Q: The target is the nucleoid-associated protein YbaB from Mycobacterium.

Target sequence: MSSVHPEVQKAMDFADQVSERLMASLDEMRTYTAERLSEDREIAVKVDMNGELVDLWLKPGVLDRKSAAAIAKEISRLVAAANEDAAAAVARLYQETTADEPAADVDEAS

Starting nanobody, numbered sequentially: QVQLVETGGGLVQAGGSLRLSCAASGNGFSKYFMGWYRQAPGKQRELVAAITTNGITDYADSVQGRFTISRDNAKNAVYLQMNSLTPEDTAVYFCNALRPNFEGLYDSDEYWGQGTQVTVSS

Here is the predicted structure of the unmutated complex.
């Protein structure tokens, strides 16, 4: 159906382009991970954009050198730090996305 | 497999500045925790600055506020800007790359550069 006024078609094409940029930014947020490594480099964690732990790494032999309680405490510290990293990254990406092309941002109109 | 090459070391007067560069060859640079270590004669190697895969930085107390680590994943490089240098900063500086193996309790991939000498004269 090609009976749409040229001016309306231009607006629809622009809206599609902005939507594609927004969807790409949201996908980047969705796939984001933050990683932290302990100071002794024996424990690492990976969290997602919501701050939830998605992966854990323990250097071989750490379970013989450290108590379970010590390991759990360090994991908690690393997850908290990675959570702060994830929150900062999401906030930065939000600022970058909302500052781009504001005069034609479809989200501002909807 | 990753190879690391440090450059930028040399002799500098106290109070001066140097910038170290570490060029990485190989794939997957963006997946590595990068760090700068240093070792002075008769001392143990110590972590000076570290940068996560997402660019979050951390520093040893002795260099806090004077040194800045940064990375450029497009160029496979990590940098150490060293300002307000003192003779206590004299050491061989090493670039380090570490990727934990999250798929289990196996070892990580870890690589070291050959080192670059930094000498700070008073």
């Amino acid at each position: 159906m090609s009976s749409v006024h040229p001016e309306v078609q231009k607006a629809m094409d622009f809206a599609d382009q902005v939507s594609e940029r927004l969807m790409a930014s949201l996908d980047e947020m969705r796939t984001y991970t933050a990683e932290r490594l302990s100071e002794d480099r024996e424990i690492a964690v990976k969290v997602d954009m919501n701050g939830e732990l998605v992966d854990l790494w323990l250097k071989p032999g750490v379970l013989d050198r450290k108590s379970a309680a010590a390991i759990a405490k360090e994991i908690s510290r690393l997850v908290a730090a990675a959570n702060e990293d994830a929150a900062a990254a999401v906030a930065r990406l939000y600022q970058e996305t909302t500052a781009d092309e504001p005069a034609a941002d479809v989200d501002e109109a909807s | 497999q990753v190879q690391l090459v440090e450059t930028g070391g040399g002799l500098v007067q106290a109070g001066g500045s140097l910038r170290l560069s570490c060029a990485a060859s190989g794939n997957g640079f963006s997946k590595y925790f990068m760090g700068w270590y240093r070792q002075a004669p008769g001392k143990q190697r110590e972590l000076v600055a570290a940068i996560t895969t997402n660019g979050i930085t951390d520093y040893a107390d002795s260099v806090q506020g004077r040194f800045t680590i940064s990375r450029d994943n497009a160029k496979n490089a990590v940098y150490l800007q060293m300002n307000s240098l003192t003779p206590e900063d004299t050491a061989v500086y090493f670039c380090n790359a570490l990727r934990p193996n999250f798929e289990g309790l196996y070892d990580s991939d870890e690589y070291w550069g050959q080192g670059t000498q930094v000498t700070v004269s008073s």

A: All structures and effects on binding described here are computed predictions, not laboratory measurements.

Q: What does Ile56Met/Phe102Ile do to the starting nanobody?

A: Predicted affinity is lower. In CDR3, Phe102 covers a strand surface including target Ala44, Val45, Leu56 and Trp57, while Ile56 in CDR2 meets target Asp85. The variant cannot be placed reliably, perhaps because isoleucine lacks the ring's broad face.

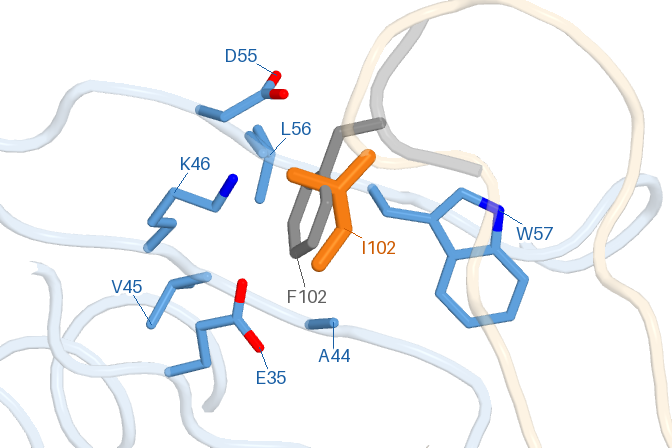
Phe102Ile beside target Ala44, Lys46 and Trp57, with the old side chain gray, the new one orange and the target blue. Only one of the repeated predictions is pictured each time, with dashes for its possible hydrogen bonds; only those that persist from model to model count as bonds in the text.

Q: And Thr52Arg/Asn101Phe?

A: It is a predicted loss. Binder Thr52 and Asn101 only graze target Glu35 and Trp57, respectively. Larger side chains might seem able to reach them better, but no dependable pose emerges, and the cause is unclear.

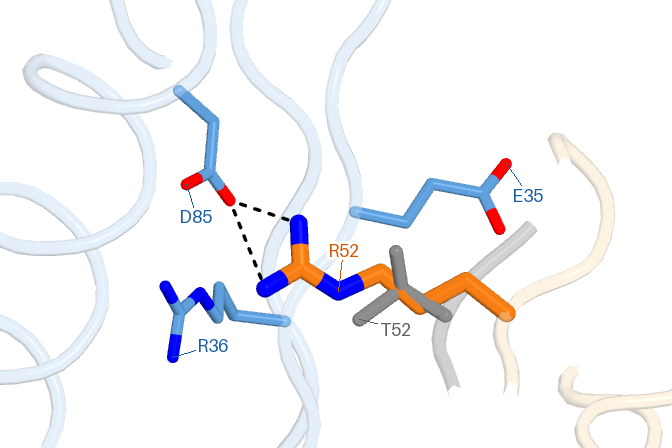
Thr52Arg near target Glu35, Arg36 and Asp85.

Q: How does Pro100Asn/Asp107Leu fare?

A: Predicted binding is greatly reduced. Binder Pro100 rests against target Ala44 and Trp57, and binder Asp107 brushes that tryptophan. The variant has no clear placement; losing proline's rigid ring may loosen CDR3.

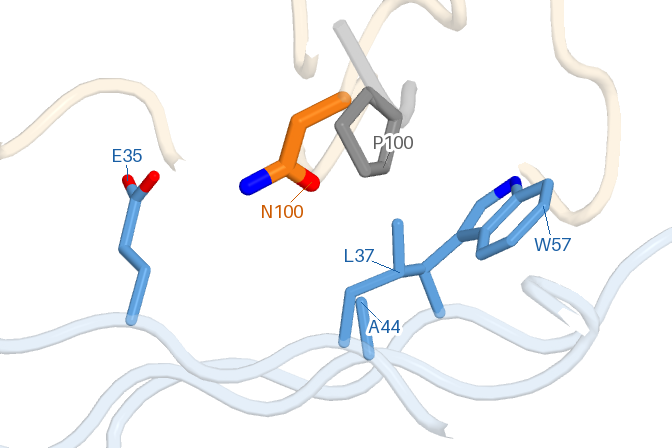
Pro100Asn with target Leu37, Ala44 and Trp57.

Q: What about Leu105Ile/Tyr106His?

A: Predicted binding is essentially unchanged, so the start remains the running best. Binder Tyr106's backbone hydrogen bond to target Trp57 gives way to glancing contacts, and binder Ile56 leaves target Asp85. Position 105 hardly engages either way.

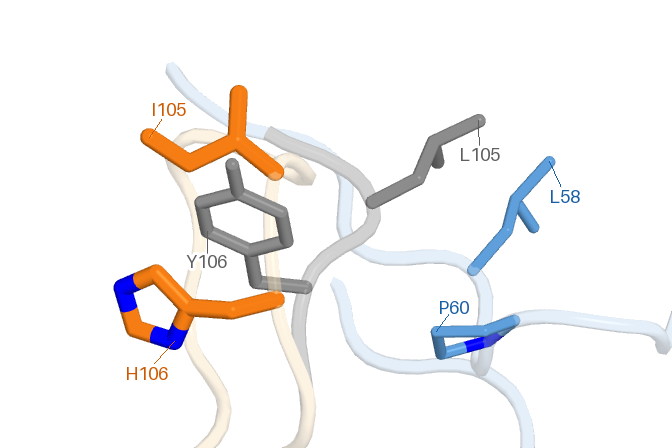
Tyr106His and Leu105Ile near target Leu58 and Pro60.

Q: What comes of Phe33Glu/Leu98Gln?

A: The pair is computed to be unfavorable, with no reliable pose. Phe33 in CDR1 and Leu98 in CDR3 both lean on target Leu37. Polar replacements may cover it poorly, and the new glutamate could repel target Glu35.

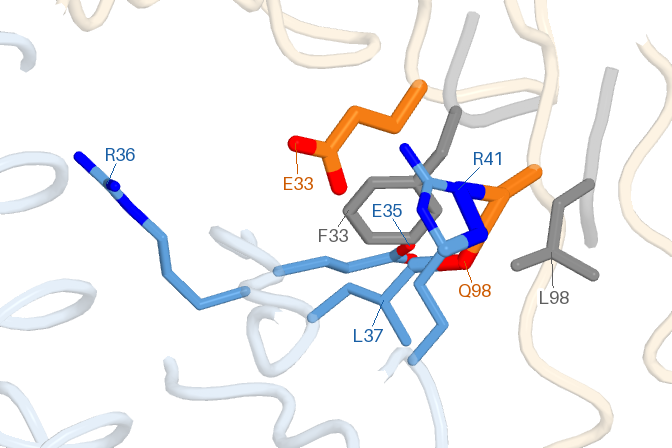
Phe33Glu and Leu98Gln with target Glu35, Arg36, Leu37 and Arg41.

Q: And Ile56Thr/Pro100Gly/Phe102Leu?

A: This trial is inferior by the score, and its docking is uncertain. All three side chains shrink. Glycine's flexibility and the missing aromatic ring plausibly weaken the fit around target Ala44 and Trp57.

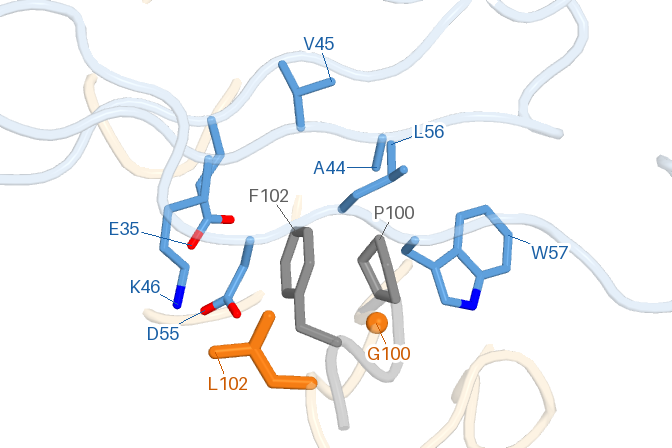
Phe102Leu and Pro100Gly laid onto the earlier pose, near target Ala44 and Trp57.

Q: What happens with Asp58Asn/Gly104Ser?

A: Predicted affinity is higher, making this the running best. Neither old residue has a steady partner, but Asn58 in CDR2 now meets target Glu39, and Ser104 skims target Trp57. Removing a negative charge near glutamate may help, though the mutations are not separated. Binder Leu47 also replaces binder Tyr37 in packing against target Arg41, and binder Ile56 shifts from target Asp85 to Arg36.

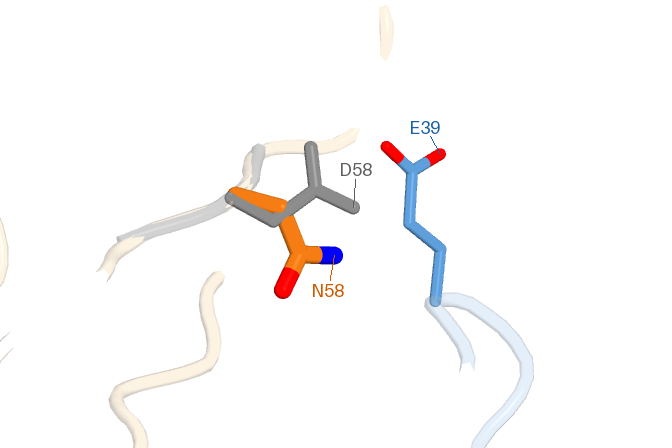
Asp58Asn beside target Glu39, with the old binder laid onto the new pose.

Q: From there, what does Asn96Lys/Arg99Trp do?

A: It brings a large predicted loss, with no trustworthy pose. Binder Asn96 hydrogen-bonds to target Arg41, which lysine would probably repel. Binder Arg99, although close to target Lys46, makes a salt bridge with target Glu35 that tryptophan cannot form.

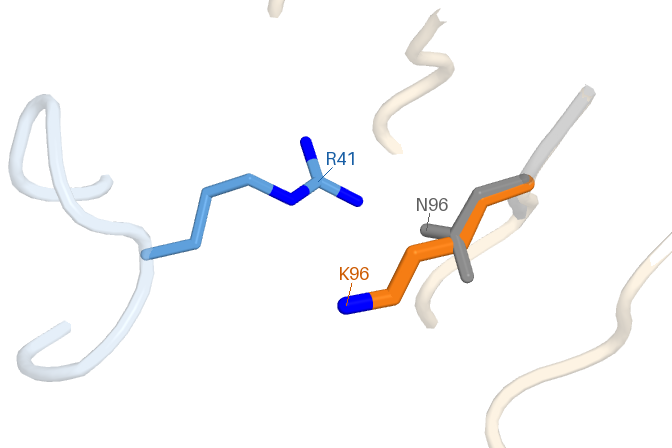
Asn96Lys laid onto the earlier pose, beside target Arg41.

Q: How about Leu105Ile/Ser108Ala?

A: Predicted affinity is about level, and neither is kept. Like leucine, binder Ile105 contacts target Leu56 and Leu58 and pairs with the latter's backbone. Binder Ala108 still touches target Trp57, suggesting the serine hydroxyl is dispensable.

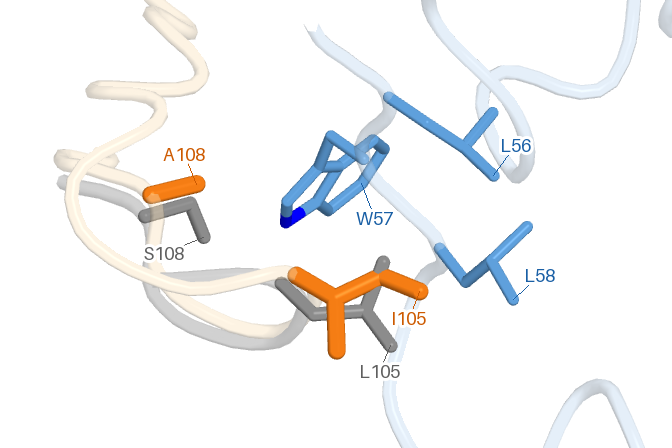
Leu105Ile and Ser108Ala against target Leu56, Trp57 and Leu58.

Q: And Phe33Asn/Tyr106His?

A: Predicted binding is improved, and both carry forward. Binder Asn33 keeps contact with target Leu37, though binder Leu98 loses it, and Asn33's backbone hydrogen-bonds to target Arg41. Binder His106 stays on target Pro60 and bonds to the backbone of target Leu58 instead of to Trp57. Tyr106His belongs to an earlier neutral pair, which hints at Asn33, but the background differs.

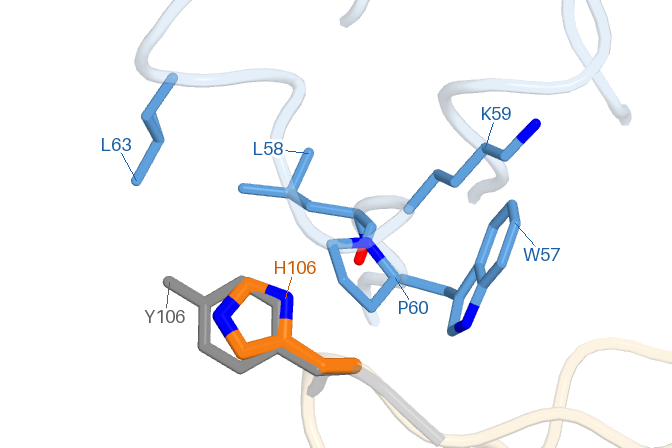
Tyr106His among target Trp57, Leu58 and Pro60.

Q: What does Ile56Leu/Pro100Leu/Leu105Trp give?

A: Lower predicted affinity. Binder Leu56 still meets target Arg36, but Leu100 loses target Ala44 and Trp105 loses target Leu56. Binder His106's hydrogen bond also disappears. The bulkier CDR3 residues seem to fit the strands less snugly.

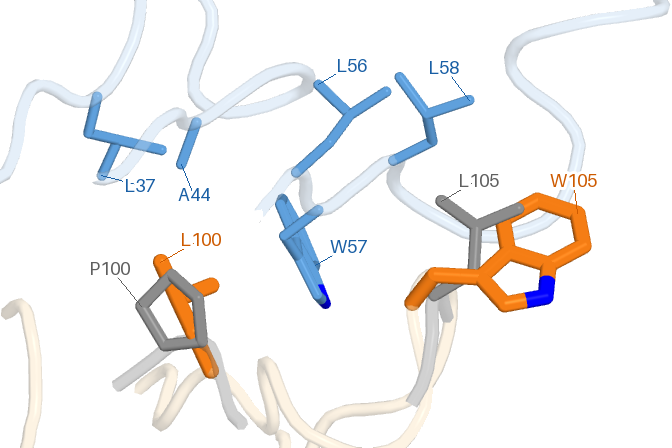
Leu105Trp and Pro100Leu with target Ala44, Leu56, Trp57 and Leu58.

Q: And Ile56Leu/Leu105Ala?

A: Predicted binding is roughly unchanged, so the running best stands. Contact with target Arg36 persists, but binder Ala105 scarcely reaches the strand, and His106 lets go of target Leu58 and Pro60. The contacts do not explain why this costs so little.

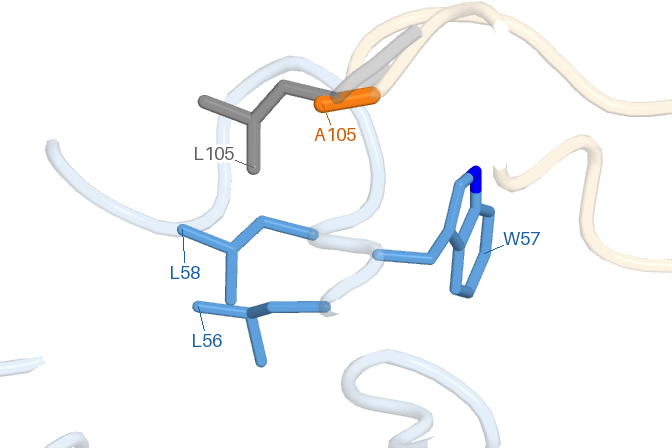
Leu105Ala beside target Leu56, Trp57 and Leu58.

Q: How does Asn33Tyr/Pro100Tyr compare?

A: It is far inferior by the score, without a settled pose. Binder Asn33 engages target Leu37 and Arg41, but the start accommodates a ring at that position. Suspicion therefore leans toward binder Tyr100, which may crowd proline's place against target Ala44 and Trp57.

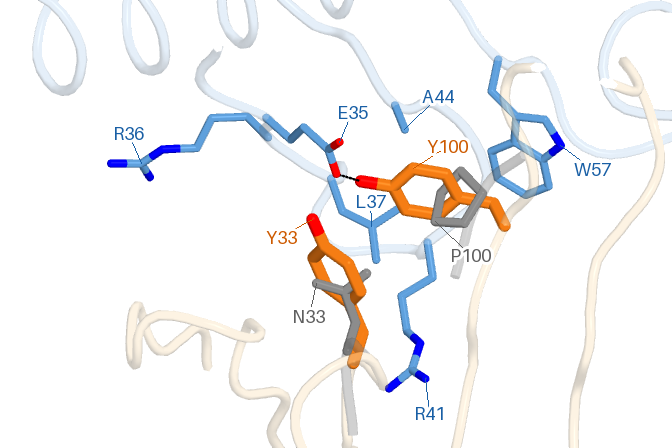
Pro100Tyr and Asn33Tyr near target Leu37, Arg41, Ala44 and Trp57.

Q: What about Asp107Ser/Ser108Ala?

A: Predicted binding is reduced. Both positions keep their contacts with target Trp57, yet binder Leu105 stops packing against target Leu56 and Leu58. Since Ser108Ala appears tolerated earlier, Asp107 may help shape the loop.

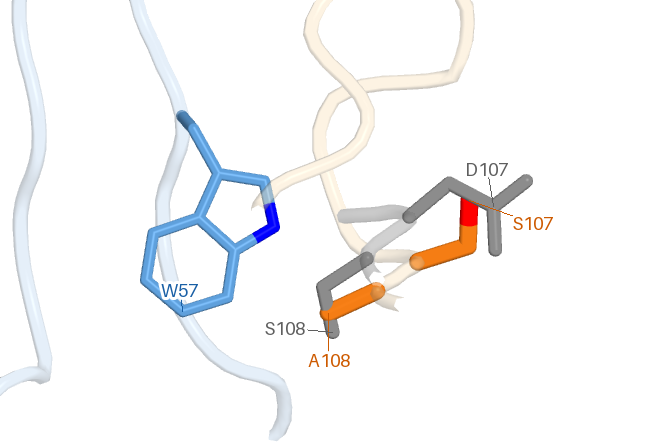
Asp107Ser and Ser108Ala beside target Trp57.

Q: What follows from Asn101Asp/Phe102Tyr/Leu105Arg?

A: A predicted loss. Binder Tyr102 gains a hydrogen bond to target Glu35 but leaves target Ala44 and Val45. Binder Arg105 finds no steady partner, His106 loses its hold, and Asp101 stays peripheral. Added polarity may suit this largely nonpolar patch poorly.

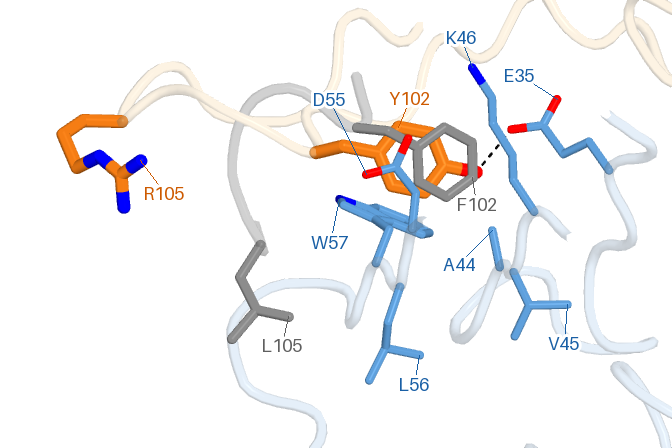
Phe102Tyr and Leu105Arg with target Glu35, Ala44, Leu56 and Trp57.

Q: And Asn58Asp/Phe102Tyr?

A: Predicted affinity is much lower. Binder Tyr102 again bonds to target Glu35 and loses target Val45, while Asp58 disengages from target Glu39, plausibly through charge repulsion. Some packing on target Arg41 and Leu58 goes too, and new contacts from binder Asn33 and Ile56 do not compensate.

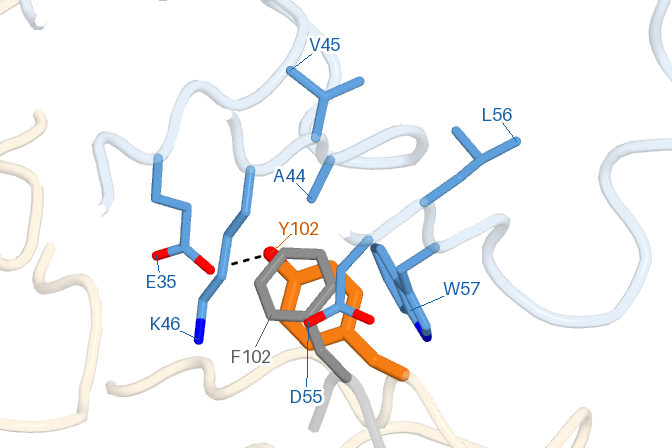
Phe102Tyr among target Glu35, Val45, Lys46 and Trp57.

Q: What does Thr52Gln/Leu105Ile/His106Phe do?

A: It yields a predicted gain and becomes the running best. Where threonine has no steady contact, the longer Gln52 reaches target Leu37 and hydrogen-bonds to its backbone. Binder Phe106 gives up histidine's hydrogen bond and lies against nonpolar target Leu58 and Pro60. Binder Ile105 preserves leucine's contacts, and Leu98 gains target Trp57. Positions 52 and 106 are the likelier contributors, though neither is isolated.

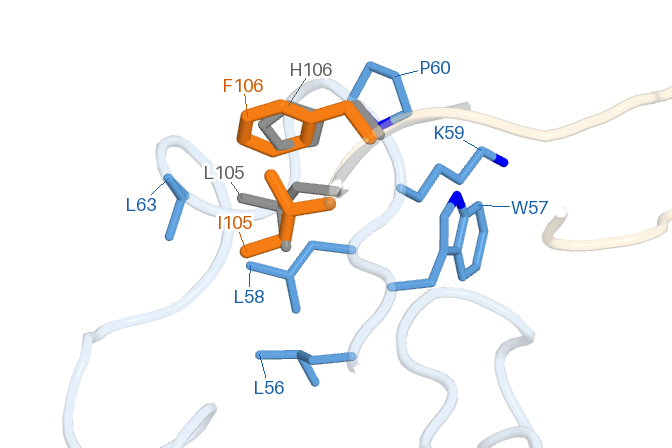
His106Phe and Leu105Ile against target Leu56, Leu58 and Pro60.

Q: And Ala50Ile/Gln52Ile/Asn58Asp?

A: These CDR2 mutations are computed to be strongly unfavorable, leaving no credible pose. Binder Gln52 and Asn58 hydrogen-bond to the backbones of target Leu37 and Glu39; isoleucine's side chain cannot, and aspartate restores a charge near glutamate. Binder Ile50 might also crowd target Arg41, which alanine just grazes.

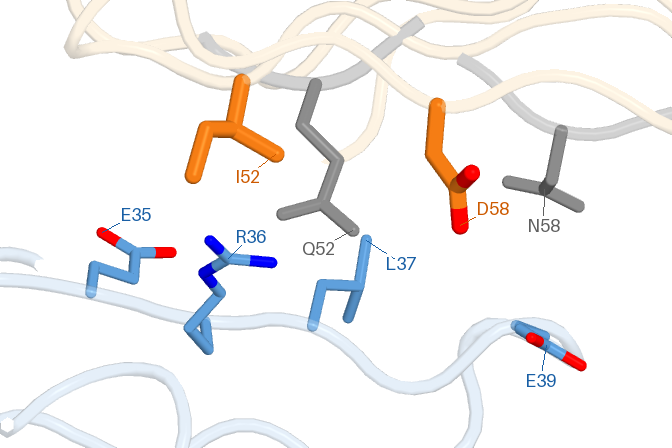
Gln52Ile and Asn58Asp near target Arg36, Leu37 and Glu39.

Q: Which design is best overall?

A: The one carrying Phe33Asn/Thr52Gln/Asp58Asn/Gly104Ser/Leu105Ile/Tyr106Phe. Its predicted affinity is far higher than the start's, with moderate confidence in the modelled interface.

Its sequence: QVQLVETGGGLVQAGGSLRLSCAASGNGFSKYNMGWYRQAPGKQRELVAAIQTNGITNYADSVQGRFTISRDNAKNAVYLQMNSLTPEDTAVYFCNALRPNFESIFDSDEYWGQGTQVTVSS

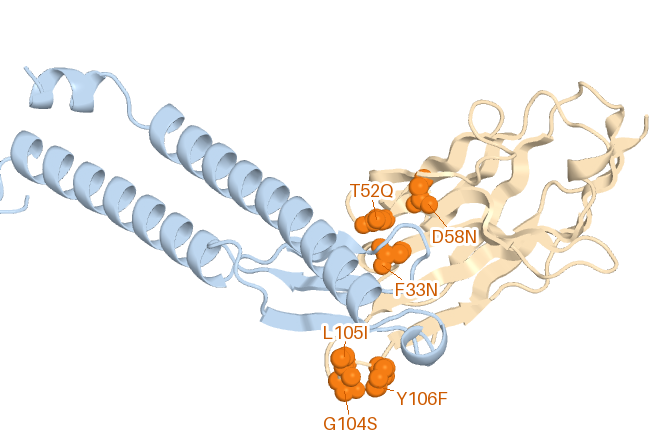
The whole final complex, with the target pale blue, the binder pale orange and side chains that differ from the start as orange spheres.

Q: What does this target want from a binder?

A: The predictions favor a mostly nonpolar CDR3 surface around target Trp57: compact Pro100, aromatic Phe102, leucine or isoleucine at 105 (alanine is tolerated), and a ring at 106 against target Pro60. Along target Leu37, Glu39 and Arg41, they favor neutral amides at binder positions 33, 52, 58 and 96, supported by Leu98.

They disfavor like charges, such as binder Asp58 near target Glu39 or binder Lys96 near target Arg41, and every tested replacement of binder Pro100, Phe102 or Asp107. Because the mutations always come in groups, each single-position preference remains an inference.